Editing a nanobody against a Deinococcus malanensis winged helix-turn-helix protein

The target is a winged helix-turn-helix domain-containing protein from Deinococcus malanensis, possibly just one domain of it. All structures and binding effects here are inferred by computation, not observed.

Target sequence: MPVPTYDELLEPTVHALQDLGGQATNTEIEQRVIERLSLSEDVVREPHGTTGQTSLAYRLAWARTYLKTSGYLQRVSTGVWQLTPEGLQATTVDPAQVKQMVRN

Starting nanobody (VHH): QVQLVESGGALVQPGGSLRLSCAASGFTVSGYASRWYRQAPGKEREWVAGMNDGGNLTSYEDSVKGRFTISRDDARNTVYLQMNSLKPEDTAVYYCNVPADGSYWGQGTQVTVSS

A model of the two together, with the target as the first chain:
């Protein structure tokens, strides 16, 4: 199975943060998303180019940025994120709506 | 000095109940999310339950839904995990976690579910 696209990671990221009480670090979010999606070790370990970063970590960073711009998420401090009230209450996240709000 | 201390772990028969406590000192838990994790022998630590800073949103890992309840007593600065209908699979060390500026953890309390 391929690494999920950032589109596919938007809703699981919100749900992961909800599980964790609405605030979490990058690493905590990633681990919870891996668990929710039952991602295989091969998917989790896939590298992003030669940067030393995994493709999953790279795409999750995009997903968090898009969720921030679209009003689901806010940064508390470096590497620490909190759901907005909208994010706390969200049951679904429509990738098409998020893309429309972000514009690039 | 910040501290989280878990207590209430015990040996219990299948079907039994336990309430775990996580007493906090040096900071106020009601300003933060609260979580319970567990670690069985030979396994990685896994998330069990979470609660937001307001105490009005709770979430549970699928295998414990309907059996476990996370709660908080703000007057006692203590987080709880009520565990009902316990199963041998619930045997683990249970950890309280608060993701404040240092990501505080307790030392854990052992729960053993065995005939």
């Amino acid at each position: 199975m391929p690494v999920p696209t950032y589109d596919e990671l938007l809703e699981p990221t919100v749900h992961a943060l909800q599980d964790l009480g609405g605030q979490a670090t990058n690493t905590e979010i990633e681990q919870r998303v891996i668990e929710r999606l039952s991602l295989s070790e091969d998917v989790v370990r896939e590298p992003h180019g030669t940067t030393g970063q995994t493709s999953l970590a790279y795409r999750l960073a995009w997903a968090r940025t898009y969720l921030k711009t679209s009003g689901y998420l806010q940064r508390v401090s470096t590497g620490v994120w909190q759901l907005t009230p909208e994010g706390l209450q969200a049951t679904t996240v429509d990738p098409a709506q998020v893309k429309q709000m972000v514009r690039n | 000095q910040v501290q989280l201390v878990e207590s209430g772990g015990a040996l219990v028969q299948p079907g039994g109940s336990l309430r775990l406590s996580c007493a906090a000192s040096g900071f106020t838990v009601s300003g933060y999310a609260s979580r319970w994790y567990r670690q069985a022998p030979g396994k990685e630590r896994e998330w069990v339950a979470g609660m937001n800073d307001g105490g009005n949103l709770t979430s549970y890992e699928d295998s414990v839904k309907g059996r476990f309840t996370i709660s908080r007593d703000d007057a006692r600065n203590t987080v709880y995990l009520q565990m009902n209908s316990l199963k041998p699979e619930d045997t683990a060390v249970y950890y309280c976690n608060v993701p404040a500026d240092g990501s505080y953890w307790g030392q854990g309390t052992q729960v053993t579910v065995s005939s």

Numbering is sequential along each chain, not by an antibody scheme. Residues belong to the binder unless marked as the target's.

At the start, Arg35 in CDR1 rests against target Leu20, hydrogen-bonds to the backbone of target Leu20 and Gln23, and forms a salt bridge with target Glu28. Framework Trp47 covers target Asp19, Leu20 and Arg32, hydrogen-bonding to the aspartate's backbone. Ala33 in CDR1 and Asn52 in CDR2 meet a target loop at Gly21, while Ser59 in CDR2 lies against target Asp19.

Each design is built on and compared with the parent sequence, meaning the best so far. Edits carry forward only where stated.

Design 1. Asn97→Ala trims a CDR3 residue that grazes target Glu28. Predicted binding drops sharply, and no reliable pose emerges. So faint a contact doesn't explain the loss.

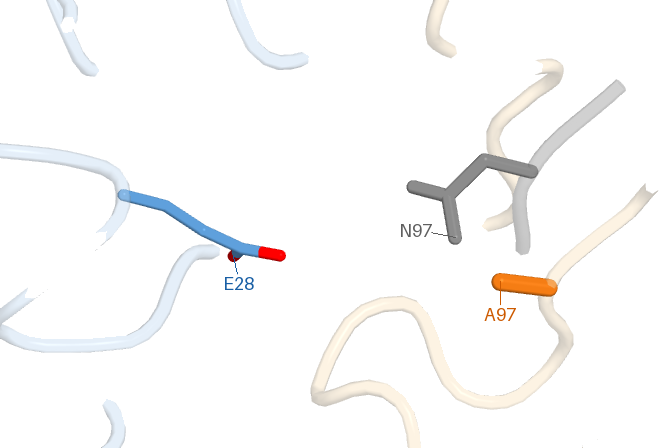
Asn97→Ala near target Glu28, with the old side chain gray, the new one orange and target residues blue. Only one of the repeated predictions is pictured each time, with dashes for its possible hydrogen bonds; some don't hold up in repeat predictions, and the text doesn't count them.

Design 2. Asn52→Thr and Ser59→Phe change the CDR2 contacts with target Gly21 and Asp19, respectively. There is reason to expect much weaker binding. The binder can't be placed with confidence. Phenylalanine may suit the acidic surface poorly, but either edit could be responsible.

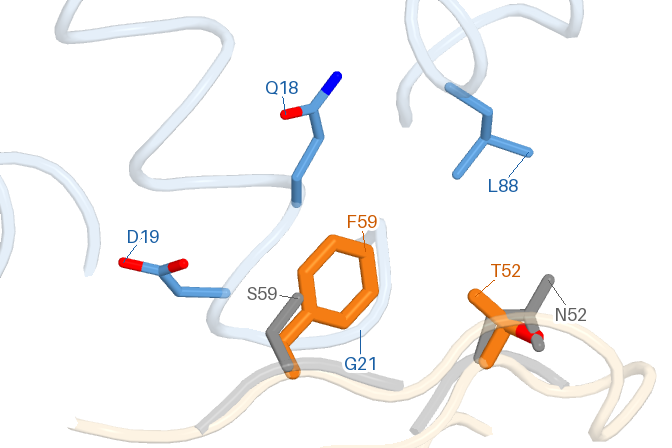
Ser59→Phe and Asn52→Thr overlaid on the parent pose, near target Gln18, Asp19, Gly21 and Leu88.

Design 3. Gly50→Met adds a side chain where CDR2 brushes target Asp19. Here's the predicted takeaway: binding deteriorates badly. No convincing complex forms, perhaps because only glycine fits this close to the target.

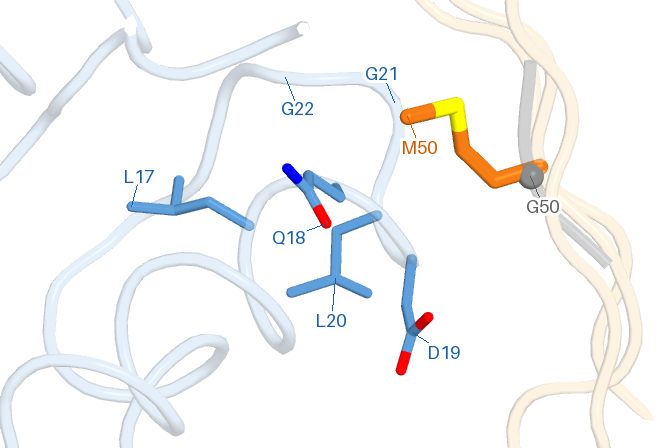
Gly50→Met overlaid on the parent pose, beside target Leu17 through Gly22.

Design 4. Ala33→Pro and Asp53→Pro replace a CDR1 residue resting on target Gly21 and a CDR2 residue just reaching it. Computed affinity stands above that of the parent sequence, so both edits carry forward. Those contacts persist, while Leu57 now meets target Leu88 and Ser59 hydrogen-bonds to target Asp19. Stiffer loops or the loss of a negative charge could be helping.

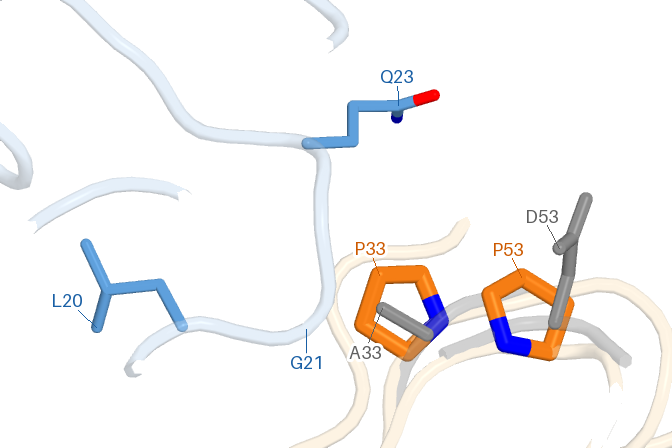
Ala33→Pro and Asp53→Pro with target Leu20, Gly21 and Gln23.

Design 5. Pro53→Leu alters a faint contact with target Gly21, and Ser59→Lys replaces the hydroxyl-bearing partner of target Asp19. Modelled binding drops steeply. With no trustworthy pose, this pair alone can't tell us which edit hurts.

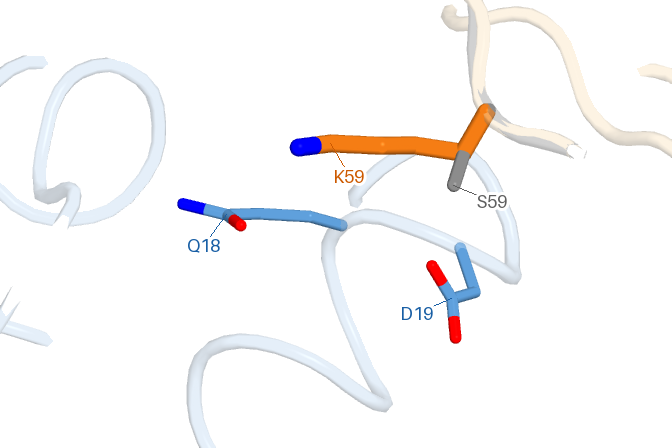
Ser59→Lys overlaid on the parent pose, near target Gln18 and Asp19.

Design 6. Ser59→Lys comes alone, replacing the serine hydrogen-bonded to target Asp19. There is reason to expect stronger binding, and the edit is kept. Lysine loses that bond but lies along target Gln18 and Asp19, where its reach and positive charge probably help. This points to Pro53→Leu as the problem in design 5.

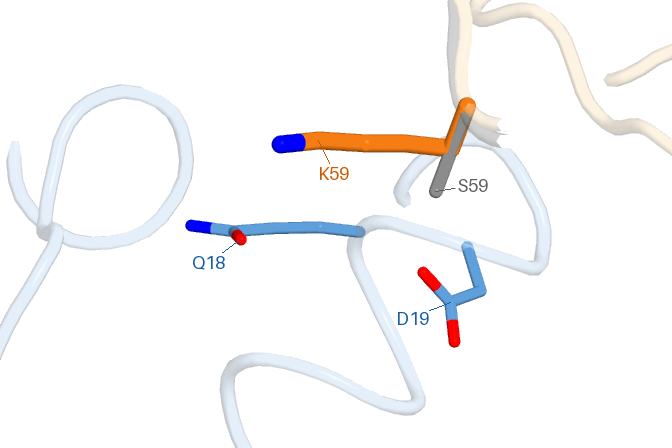
Ser59→Lys with target Gln18 and Asp19.

Design 7. Arg35→Tyr replaces the arginine bonded to the target's backbone and Glu28, while Ser103→Gly trims a CDR3 residue skimming that glutamate. The computed takeaway: binding deteriorates severely. No dependable pose remains. Losing the salt bridge is a plausible cause, though the edits aren't separated.

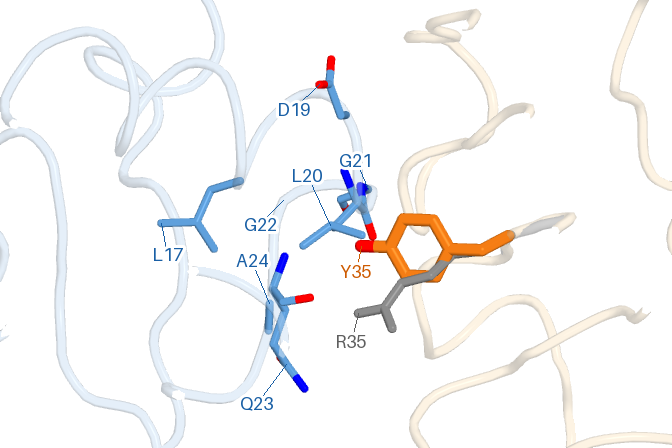
Arg35→Tyr overlaid on the parent pose, near target Asp19 through Ala24.

Design 8. Ser30→Arg changes a CDR1 residue with no lasting target contact, and Pro33→Ala reverts a proline now touching target Gly21 and Gln23. Predicted affinity stands below that of the parent sequence. Arg30 finds no steady partner, while Ala33 still meets target Gly21 and makes a backbone hydrogen bond to target Gln23. Proline's rigidity may be missed, but Arg30 could contribute too.

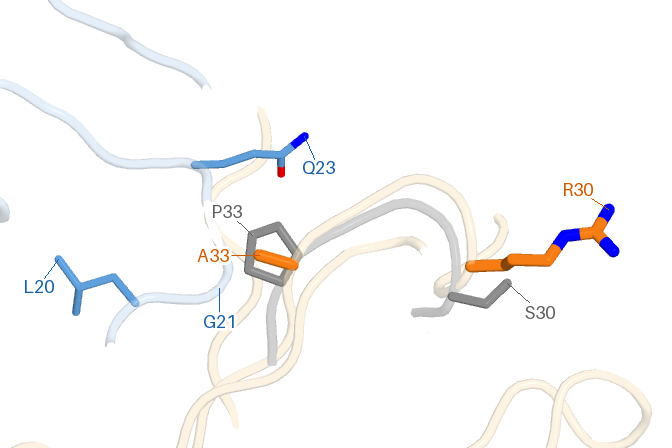
Pro33→Ala and Ser30→Arg with target Leu20, Gly21 and Gln23.

Design 9. Pro33→Val changes the contact with target Gly21 and Gln23, Leu57→Trp enlarges a CDR2 residue against target Gln18, and Ser103→Ala removes a hydroxyl near target Glu28. Expected binding drops a long way. The pose is uncertain, and the cost could lie in a looser CDR1, tryptophan's bulk or the missing hydroxyl.

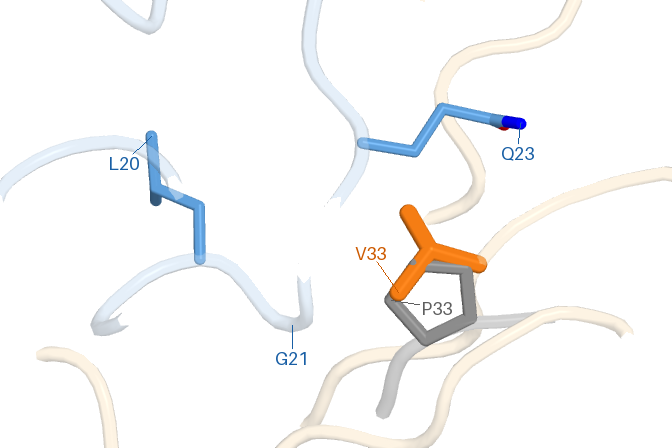
Pro33→Val with target Leu20, Gly21 and Gln23.

Design 10. Arg35→Trp replaces the partner of target Leu20, Gln23 and Glu28, and Leu57→Ser shrinks the residue against target Gln18. There is reason to expect far weaker binding. No clear pose results. Tryptophan can't reproduce arginine's charged network, although lost leucine packing may also matter.

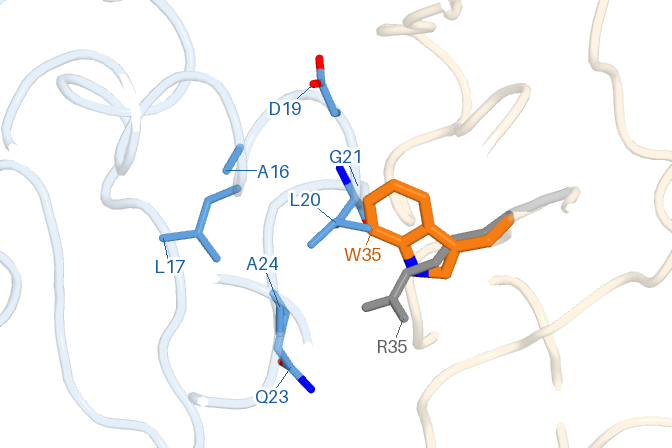
Arg35→Trp overlaid on the parent pose, near target Leu20, Gly21 and Gln23.

Design 11. Ser34→Met enlarges a CDR1 residue that has no consistent contact with the target. Here's the modelled takeaway: binding deteriorates greatly. The binder finds no reliable placement, and the contacts don't explain why.

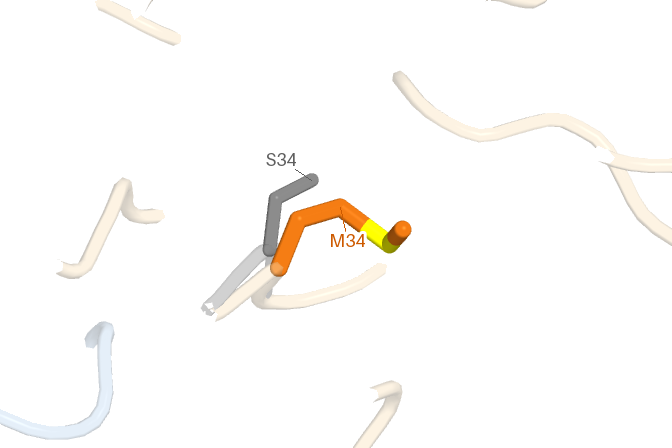
Ser34→Met overlaid on the parent pose, with no target residue close enough to draw.

Design 12. Gly50→Arg puts a positive charge where glycine just reaches target Asp19. Computed affinity stands far below that of the parent sequence, with no credible pose. As with methionine, crowding seems likely, whatever the attraction between charges.

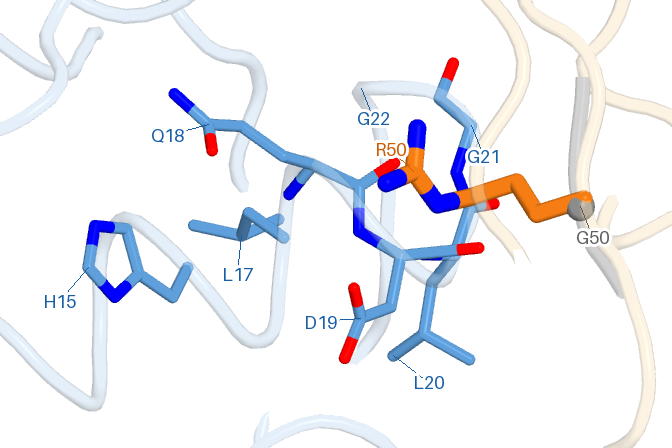
Gly50→Arg overlaid on the parent pose, near target His15 and Leu17 through Gly22.

Design 13. Arg35→Val removes the side chain bonded to the target's backbone and Glu28, and Lys59→Gln neutralizes the residue along target Gln18 and Asp19. Predicted binding drops heavily. The binder sits differently, with Val35 against target Asp19 and Gln59 touching target Gly22 and Leu88 while hydrogen-bonding to the backbone of target Leu83. One or both positive side chains probably help set the original orientation.

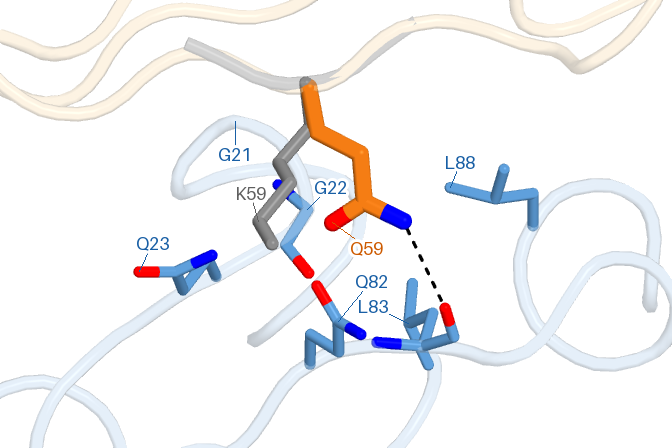
Lys59→Gln near target Gly22, Leu83 and Leu88, with the old binder overlaid on the new pose.

Design 14. Ser34→Met, at a position without steady contact, joins Lys59→Arg, against target Gln18 and Asp19, and Pro99→Leu, where CDR3 grazes target Gln23. There is reason to expect stronger binding, and all three carry forward. Arg59 keeps the packing and adds a hydrogen bond to target Gln18 and a salt bridge with target Asp19, though it approaches the like charge of target Arg36. Leu99 covers target Gln23, Ala24 and Thr25, while Pro33 loses touch with that glutamine. Met34 still has no lasting partner. The new contacts plausibly outweigh the harm it does alone, but neither Arg59 nor Leu99 can be credited separately.

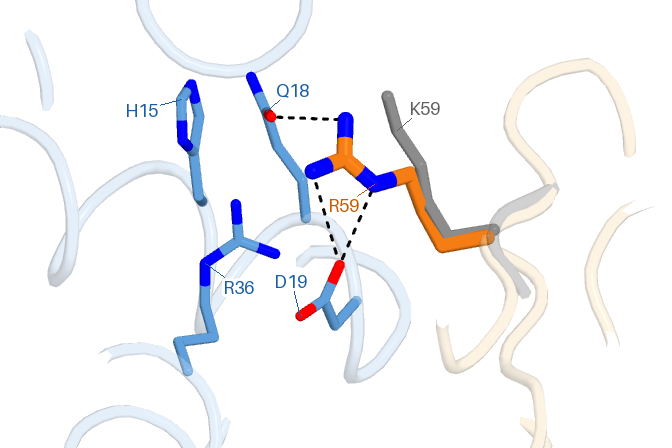
Lys59→Arg with target His15, Gln18, Asp19 and Arg36.

Design 15. Arg35→Tyr removes the charge paired with target Glu28, while Gly50→Lys adds one where glycine brushes target Asp19. The predicted takeaway: binding deteriorates drastically. No pose is convincing, which fits both lost arginine bonds and crowding at position 50.

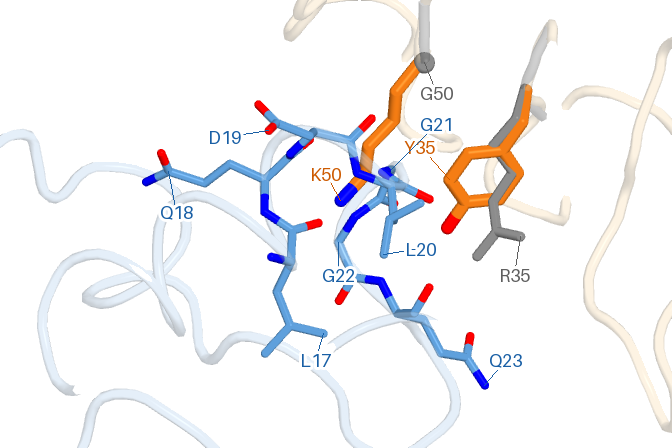
Arg35→Tyr and Gly50→Lys overlaid on the parent pose, beside target Leu17 through Gln23.

Design 16. Asn52→Ser shortens the residue on target Gly21, and Leu99→Thr puts a polar group at the contact with target Gln23, Ala24 and Thr25. Modelled affinity stands below that of the parent sequence. Ser52 keeps its contact. Thr99 touches target Ala24, makes a backbone hydrogen bond to target Gln23 and, along with Ser103, hydrogen-bonds to target Glu28. Pro33 regains target Gln23. Polar bonds must compete with water and may not repay the lost leucine packing, though Ser52 could share the blame.

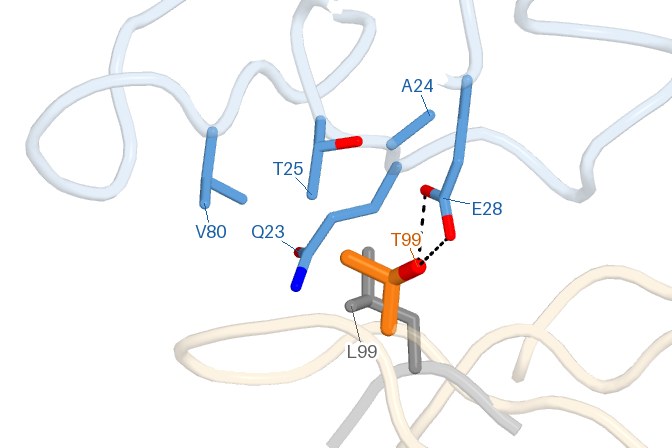
Leu99→Thr with target Gln23, Ala24, Thr25, Glu28 and Val80.

Design 17. Asn97→Trp puts a large ring where asparagine lightly touches target Glu28. Computed binding drops sharply, leaving no dependable pose. Since alanine also fares badly, asparagine's size and polarity may support the local structure.

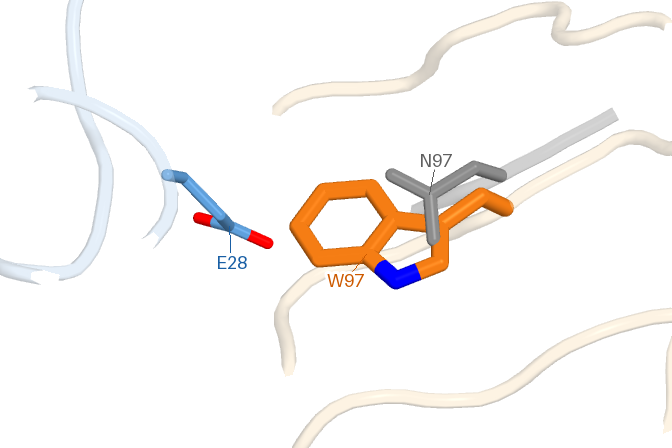
Asn97→Trp near target Glu28.

Design 18. Pro33→Val changes the residue on target Gly21, and Leu99→Tyr enlarges the one across target Gln23 to Thr25. There is reason to expect much weaker binding. The placement is unresolved. Tyrosine may be too bulky, but Val33 also appears in design 9 and is suspect too.

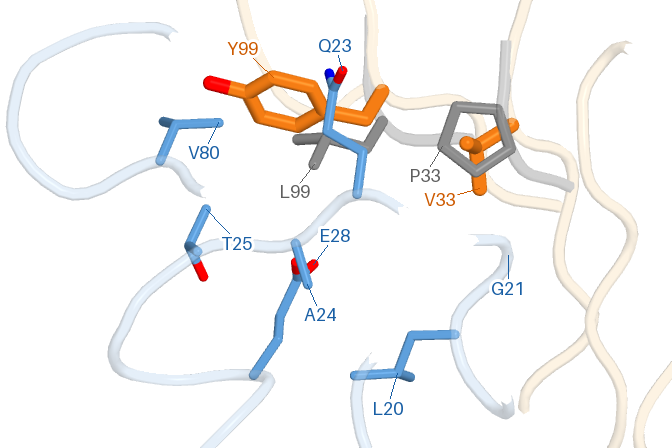
Leu99→Tyr and Pro33→Val with target Gly21, Gln23, Ala24 and Thr25.

Design 19. Arg35→Met, Asn52→Leu and Arg59→Asn replace the partners of target Glu28, Gly21 and Asp19, respectively. Here's the computed takeaway: binding deteriorates severely. No reliable complex emerges, plausibly because both salt bridges are lost, though Leu52's share is unknown.

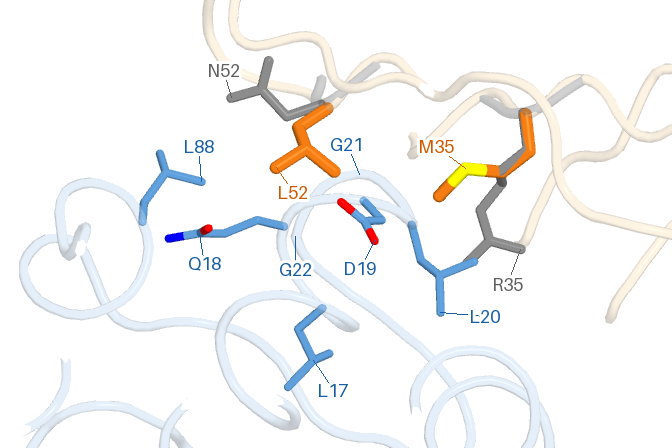
Arg35→Met and Asn52→Leu overlaid on the parent pose, near target Leu17 through Gly22 and Leu88.

The best overall is design 14, carrying Ala33→Pro, Ser34→Met, Asp53→Pro, Ser59→Arg and Pro99→Leu. It is predicted to bind far better than the start, with a confidently modelled interface.

Final sequence: QVQLVESGGALVQPGGSLRLSCAASGFTVSGYPMRWYRQAPGKEREWVAGMNPGGNLTRYEDSVKGRFTISRDDARNTVYLQMNSLKPEDTAVYYCNVLADGSYWGQGTQVTVSS

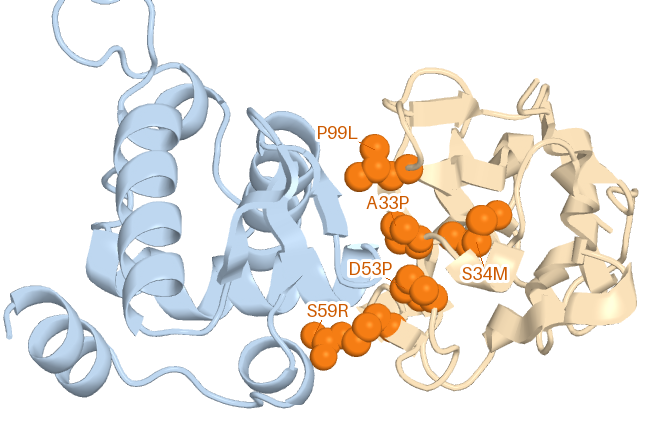
The final complex, with the target pale blue, the binder pale orange and side chains that differ from the start as orange spheres.

So what does this target want? The predictions favor a binder that fits closely around the target's Gly21 loop and offers positive charges to the acidic helix residues on either side. Arg35 pairs with target Glu28 and holds the backbone of target Leu20 and Gln23. Position 59 favors a long, positive side chain along target Gln18 and Asp19. Around them, Trp47 covers target Asp19 and Arg32, Pro33 and Asn52 meet target Gly21, Leu57 rests on target Gln18 and Leu88, and Leu99 lies across the target's Gln23 to Thr25 strand. Trp47 is never varied, so its role rests on contacts alone.

The predictions also favor keeping Gly50, Pro53 and Asn97, however little they touch. They argue against long side chains at position 50, against Met34 without its companion edits, and against replacing Arg35, although that is only ever tried alongside other edits. More tentatively, they prefer proline at position 33 and a medium-sized hydrophobic side chain at position 99 over a small polar or large aromatic one.